Substitutions in a nanobody against a putative amidase domain-containing protein

The target is a putative amidase domain-containing protein from Eubacteriales, possibly a single domain of it: MLKTYPYNREKAAVYAKKWAFERNPRYMRFDGIGGDCTSFVSQCLFSGGAVMNYARDVGWYYNSPTDRAAAWSGVPYLYNFLTRNRSVGPFAEQTEADGIETGDLIQLGDAAGRWYHSLFVSGFEGSDPLVTTHTFDAFARPLSSYTFSFVRYLHIIAVRNW

The starting nanobody, numbered sequentially like the target and not by an antibody scheme, is: QVQLVESGGGVVQAGGSLRLSCAASGSSFTIYAMAWYRQAPGNVRRLVAAINVETGGTNYEDSVRGRFTISRDNAENTVSLQMNSLKPEDTAIYYCNVVYARRPSVFLTMSWGQGTQVTVSS

The two are predicted to dock like this:
Amino acid sequence: MLKTYPYNREKAAVYAKKWAFERNPRYMRFDGIGGDCTSFVSQCLFSGGAVMNYARDVGWYYNSPTDRAAAWSGVPYLYNFLTRNRSVGPFAEQTEADGIETGDLIQLGDAAGRWYHSLFVSGFEGSDPLVTTHTFDAFARPLSSYTFSFVRYLHIIAVRNW
Amino acid sequence: QVQLVESGGGVVQAGGSLRLSCAASGSSFTIYAMAWYRQAPGNVRRLVAAINVETGGTNYEDSVRGRFTISRDNAENTVSLQMNSLKPEDTAIYYCNVVYARRPSVFLTMSWGQGTQVTVSS
Repeated sequence: MLKTYPYNREKAAVYAKKWAFERNPRYMRFDGIGGDCTSFVSQCLFSGGAVMNYARDVGWYYNSPTDRAAAWSGVPYLYNFLTRNRSVGPFAEQTEADGIETGDLIQLGDAAGRWYHSLFVSGFEGSDPLVTTHTFDAFARPLSSYTFSFVRYLHIIAVRNW
Repeated sequence: QVQLVESGGGVVQAGGSLRLSCAASGSSFTIYAMAWYRQAPGNVRRLVAAINVETGGTNYEDSVRGRFTISRDNAENTVSLQMNSLKPEDTAIYYCNVVYARRPSVFLTMSWGQGTQVTVSS
């Protein structure tokens, strides 16, 4: 029976703090080839106890630079995985700004409707999320300091494992 | 509560330099990062430079890279921004910012300074 386990938001937040301005050498660097933001937030989720999903084409995993899922490092692919995952690994629901908490994700979109940035929620100032991400590296930067056309909020519900 | 005291703003001619300073004080908190933001009229407050207190890692907006240097003084909880080769487009209110957690939490919040005007005349 597939079981649901809690996502450890504290461990994810500690990971984000440690690697905010650095690159974990266990992972390929995506700076200059599309950006490192989504791989960074995937690493945060993994540190929080999320389990990799090895389904081809639609999974979420990283074994090596040449053996990884699109969802590990791609903004729209991570969204599709998290919001559609009914199997092993982390899963999320799209929510409103007041439905997120530390450990959740935010994604930014441009005027053409391209989703181009993944952000990890490290904390809050009042109702303003403080986000940590790569490319451009940020640590606990207020969301209100960004310029974007669209925004979406992903509340990480839990992790599934067998 | 963390309190911030900023200094060093003013008016300078293009090509000149200014040094901003900010000291954080308070009790029962752990500081994780210090930063400078700026806000020009009609725009949102934007990151200029940040420093991670634990790792020493720094981050700069592209338009200031190579001209501005953020540093943390050995006195701790004090951050400076050395601004060289100033341009009229650097004119803004500059805000000191500290990212912290109230112990024993690791979830973050922040405090802002009151802001200091920097004006670069041509």

All structures and effects on binding are computed estimates, plausible but not measured.

1. The first trial combines A50K and V99A. In the parent sequence, A50 of CDR2 lies against the target's F21, and V99 of CDR3 rests on the target's A140. Predicted binding is greatly reduced, and the variant has no reliable docked position. A long, charged lysine may not fit where a methyl group meets an aromatic ring, while alanine at 99 would give up nonpolar contact. Either could account for the loss.

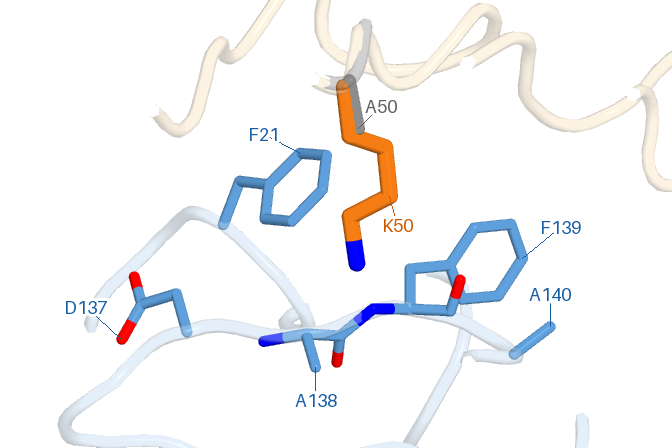
A50K near target F21, F139 and A140, with the variant laid onto the parent's pose; in all close-ups the old side chain is gray, the new one orange and the target's residues blue. These views use one predicted model apiece and draw its polar contacts as dashes; the text goes by what most predictions agree on, which may be fewer bonds.

2. T58W is paired with M110H. T58 in CDR2 only grazes the target's F21, whereas M110 in CDR3 sits against the target's E125, L130 and P142. The variant scores far below the parent, with no dependable model of the complex. Histidine is more polar and less pliable than methionine and may suit the leucine and proline poorly, but the bulk of tryptophan at 58 is an equally possible cause.

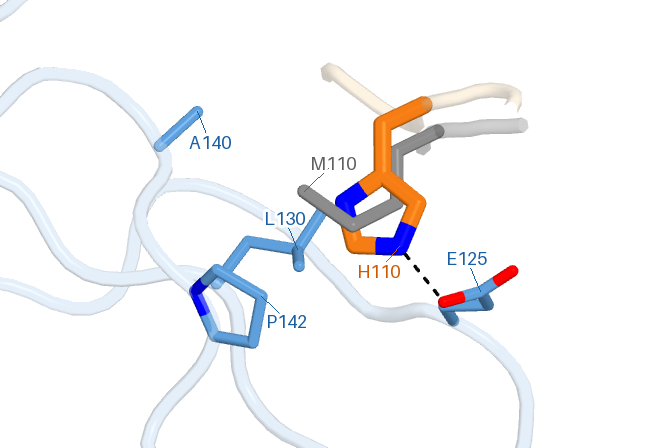
M110H beside target E125, L130, A140 and P142.

3. The substitutions are N52I in CDR2, where asparagine touches the target's F21, and V99I, where valine touches the target's A140. Predicted binding is essentially unchanged, and the parent is retained. Both isoleucines keep the old contacts and also reach the target's F139, but the hydrogen bond from framework W112 to the target's E125 disappears. The gains and the loss may offset each other. Isoleucine, which branches like valine and is only one carbon larger, appears to be tolerated at 99.

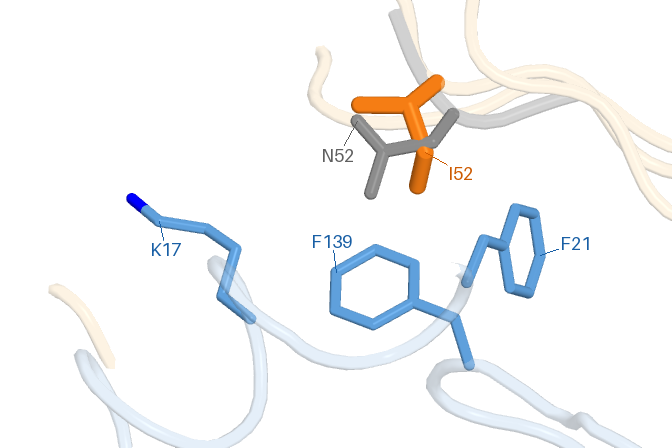
N52I with target K17, F21 and F139.

4. N52I now comes with M110L, so the residues replaced are the asparagine beside the target's F21 and the methionine against its E125, L130 and P142. The pair is predicted to stabilize the complex, and this variant becomes the parent sequence. I52 again touches both F21 and F139, and L110 keeps the partners of methionine. Leucine may fill the same nonpolar site with less flexibility to lose on binding. The comparison with trial 3 points toward M110L, but V99I also differs between them, so neither substitution is isolated.

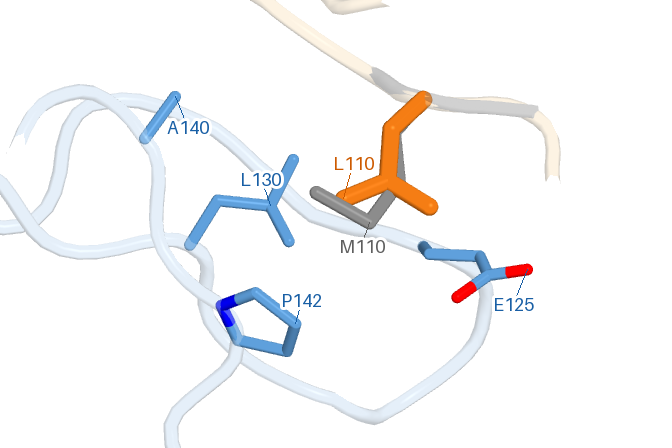
M110L among target E125, L130, A140 and P142.

5. This trial makes Y32F and T109N. Y32 of CDR1 lies against the target's K17 and F139, and T109 of CDR3 forms a hydrogen bond to the backbone of the target's F124. The variant scores level with the parent and is not carried forward. F32 keeps both contacts, which suggests that the ring matters more than the hydroxyl. N109 finds no lasting partner, and the neighboring L108 loses its backbone hydrogen bonds to the target's S122 and F124. Framework E61 gains contact with the target's F136, but it is unclear why the lost bonds cost so little.

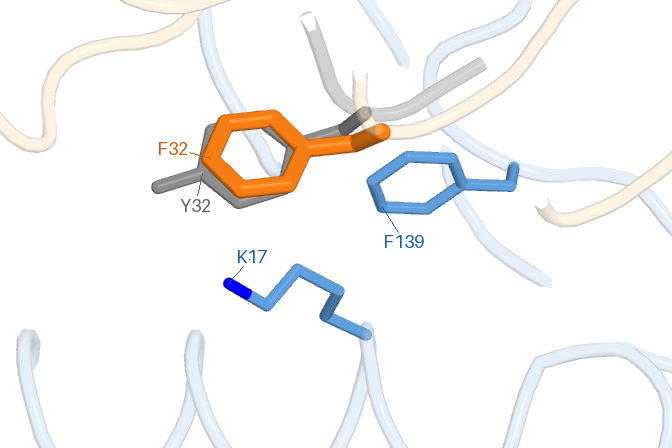
Y32F next to target K17 and F139.

6. N59D is made alone in CDR2. The asparagine touches the target's F21, F136 and D137 and forms a hydrogen bond to the backbone of D137. Predicted binding is improved, and D59 joins the parent sequence. Aspartate, nearly identical in shape, preserves these interactions, although it brings a negative charge close to that of D137. Elsewhere, E61 gains contact with the target's F136, while Y32 loses the target's F139 and F107 loses its E10 and T102. The gain belongs to this substitution, but the contacts do not explain it, since adjacent like charges would ordinarily repel.

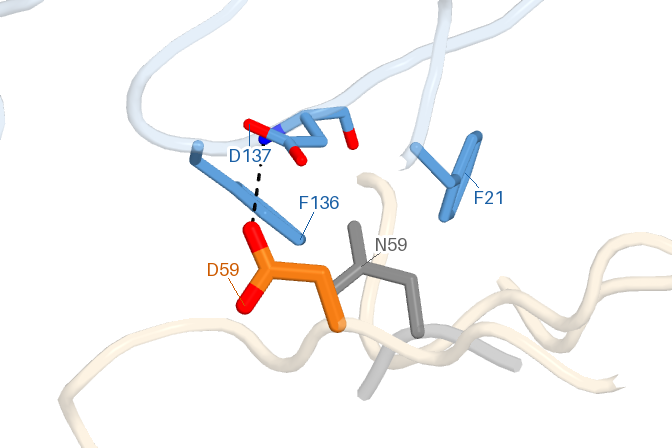
N59D with target F21, F136 and D137.

7. D59I is combined with V99Y. D59 holds the hydrogen bond to the backbone of the target's D137, and V99, in the present parent, touches the target's F139 as well as A140. The substitutions are predicted to destabilize the complex severely, leaving the nanobody's placement uncertain. An isoleucine side chain cannot form a hydrogen bond, and tyrosine may be too large for the space that valine occupies. The trial does not separate the two effects.

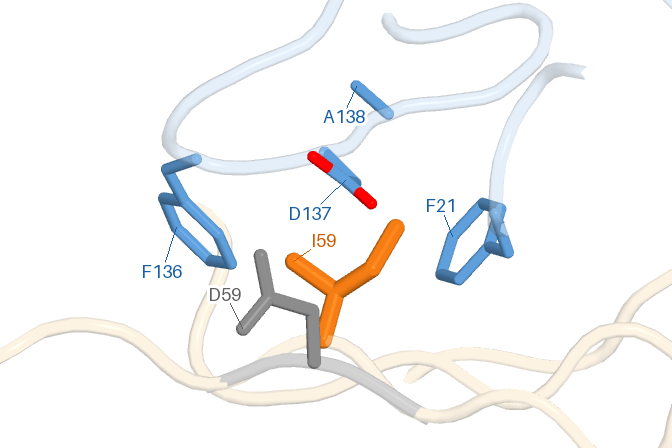
D59I near target F21, F136, D137 and A138, with the variant laid onto the parent's pose.

8. The next pair is Y32W and L110N. Y32 now touches only the target's K17, while L110 lies against its E125, L130 and P142. Predicted binding is sharply reduced. W32 adds contact with the target's F139, and N110 forms a hydrogen bond to E125 but loses P142. Farther away, D59 loses its hydrogen bond to the target's D137, and both D59 and framework L47 lose the target's F136, although F107 gains contacts. These scattered changes suggest a shift in how the nanobody sits, which either the larger ring or the polar amide could cause.

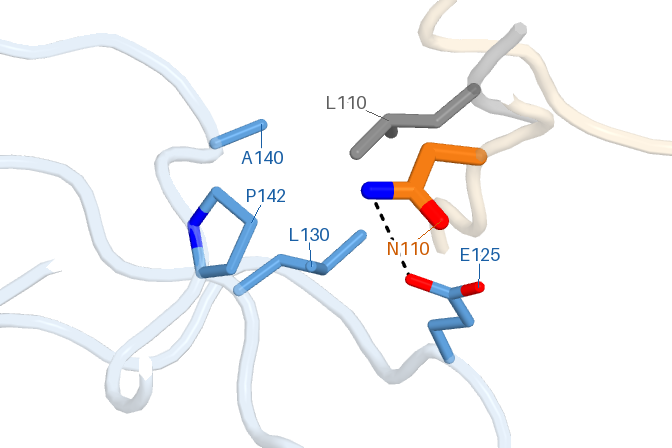
L110N beside target E125, L130, A140 and P142.

9. D59G and V99Q replace the aspartate that meets the target's F21, F136 and D137 and the valine that meets its F139 and A140. The variant scores far below the parent, and no convincing arrangement of the two proteins emerges. Glycine removes the side chain at 59 and may loosen the local backbone. Glutamine puts a polar amide against nonpolar groups that cannot readily replace its hydrogen bonds to water. Both are plausible liabilities.

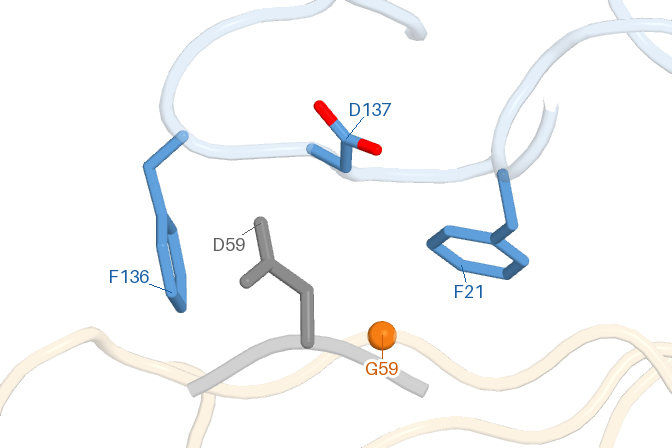
D59G with target F21, F136 and D137.

10. Y32W is made by itself, replacing the tyrosine that lies against the target's K17. Predicted binding is again greatly reduced. Tryptophan touches both K17 and F139 of the target, E54 gains a salt bridge with K17, and L108 gains contact with the target's S122. The only contact lost is that of framework Y37 with the target's S145. These changes do not explain so large a fall, though the bigger ring may fit awkwardly. Since Y32W is costly on its own, trial 8 cannot be read as evidence against L110N.

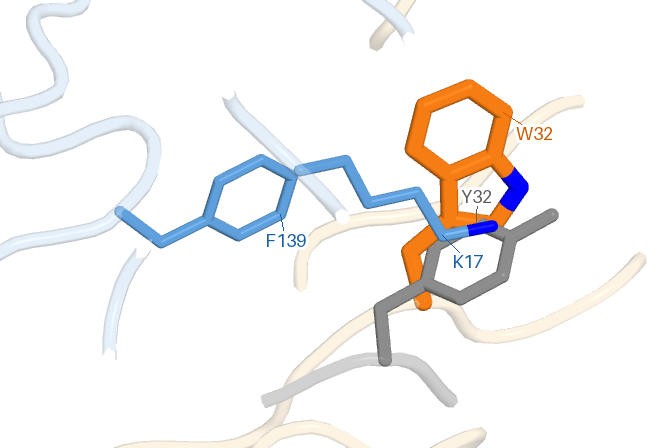
Y32W next to target K17 and F139.

11. Y32S is paired with V99L, altering the ring beside the target's K17 and the valine on its F139 and A140. The pair is predicted to destabilize the complex strongly, and no binding mode can be assigned with confidence. Serine is probably too short to cover the lysine side chain as tyrosine and phenylalanine do. Leucine is nonpolar but branches farther from the backbone than valine or isoleucine, so its shape may also contribute.

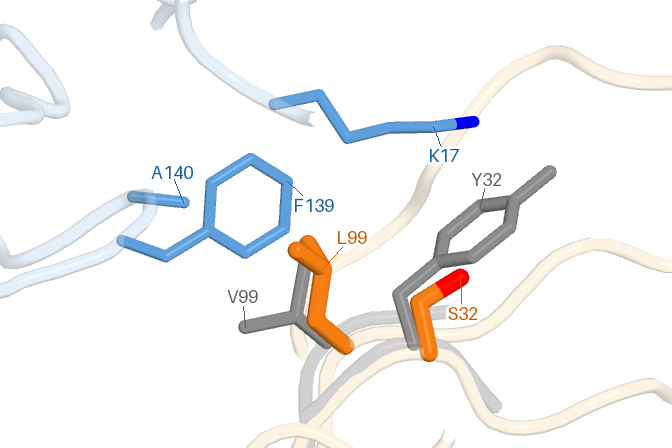
V99L and Y32S near target K17, F139 and A140, with the variant laid onto the parent's pose.

12. The substitutions are A50L and L108N. A50 faces the target's F21, and L108 of CDR3 touches the target's F139. The variant scores far below the parent and has no well-defined docking geometry. Leucine suits an aromatic partner chemically, so if position 50 is responsible, the likely problem is room, as it may be for lysine in trial 1. Asparagine at 108 could instead be the cause, because it puts a polar group against a phenylalanine ring.

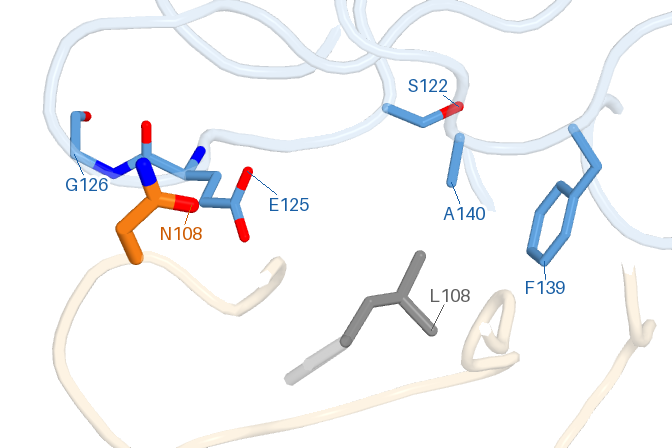
L108N near target S122, E125, F139 and A140, with the variant laid onto the parent's pose.

13. V99Y and L108N are made together. Both old residues touch the target's F139, and V99 also touches A140. Predicted binding is reduced by a wide margin, and the modelled complex is unreliable. Crowding at one position and added polarity at the other could each disturb the nonpolar contact around F139. Each substitution has now appeared in two heavily penalized variants, though never alone.

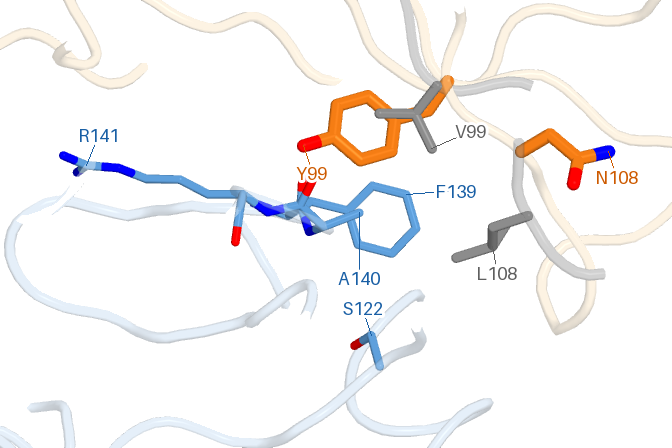
V99Y and L108N near target S122, F139, A140 and R141, with the variant laid onto the parent's pose.

14. I52S is combined with L108F. I52 touches the target's F21 and F139, and L108 touches F139 only. The variant scores above the parent and replaces it. F108 spreads across the target's S122, L130, F139 and A140, suggesting that a broad ring covers this largely nonpolar strand surface better than leucine. S52 keeps F21 but gives up F139, and D59 loses F21. Nearby, T55 gains a hydrogen bond to the target's E22, perhaps because the smaller serine lets CDR2 settle differently. The predicted gain may come from either substitution or both.

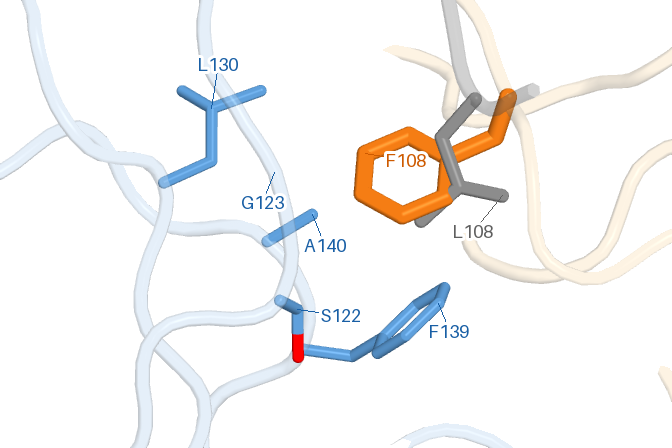
L108F with target S122, G123, L130, F139 and A140.

15. V99R and F108Y alter two residues that share the target's F139 and A140, with F108 also touching S122 and L130. The pair is predicted to destabilize the complex greatly, no trustworthy placement is found, and the parent is kept. Arginine brings length and charge to a compact nonpolar site, and the tyrosine hydroxyl may lack room or a partner. The repeated losses in variants altered at 99 make arginine the likelier cause, but do not clear tyrosine.

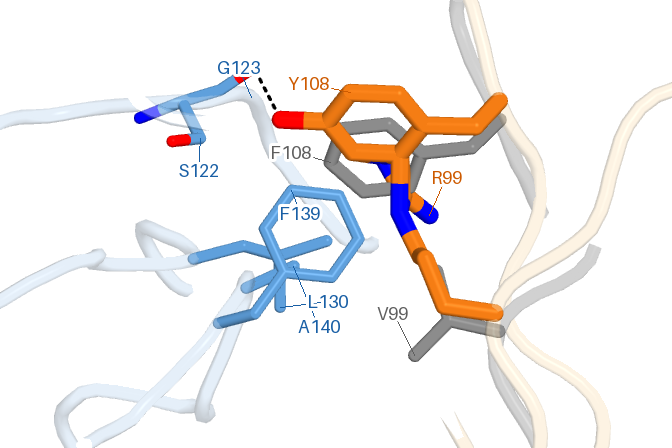
F108Y and V99R near target S122, L130, F139 and A140.

The best design is the variant from trial 14, which carries N52S, N59D, L108F and M110L relative to the start. Its predicted binding is greatly improved over the starting nanobody, and its interface is modelled with confidence. Its sequence is: QVQLVESGGGVVQAGGSLRLSCAASGSSFTIYAMAWYRQAPGNVRRLVAAISVETGGTDYEDSVRGRFTISRDNAENTVSLQMNSLKPEDTAIYYCNVVYARRPSVFFTLSWGQGTQVTVSS

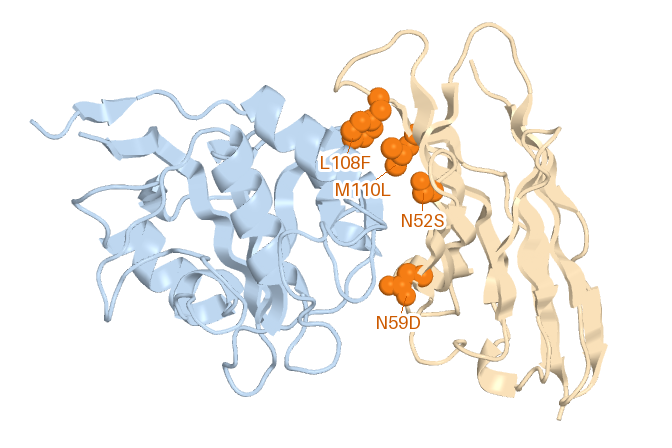
The whole final complex, with the target in pale blue, the binder in pale orange and the side chains that differ from the start as orange spheres.

The predictions favor a binder that covers the target's L130, F139, A140 and P142 with closely fitting nonpolar side chains from CDR3. That means valine, or possibly isoleucine, at 99, phenylalanine at 108 and leucine at 110. In CDR2, they favor small residues at 50 and 52 against the target's F21, with T55 hydrogen bonded to its E22. At 59, aspartate is preferred to asparagine despite the charge on the target's D137, and both keep the hydrogen bond to that residue's backbone. Position 32 suits tyrosine or phenylalanine against the target's K17 and F139.

The framework completes the modelled interface, although these positions are never varied. Y37, V44, L47 and E61 together cover the target's F136, R141, P142 and S145, while R46 and W112 form hydrogen bonds to its T147 and E125, respectively.

The clearest substitution to avoid is tryptophan at 32, which greatly reduces predicted binding by itself. The other cautions rest on paired substitutions and are less certain. They weigh against larger side chains at 50, anything other than valine or isoleucine at 99, polar groups at 108, histidine at 110, tryptophan at 58, serine at 32, and loss of the hydrogen-bonding side chain at 59. Added contact alone is a poor guide on this surface, where the predictions appear to favor side chains that match the available space.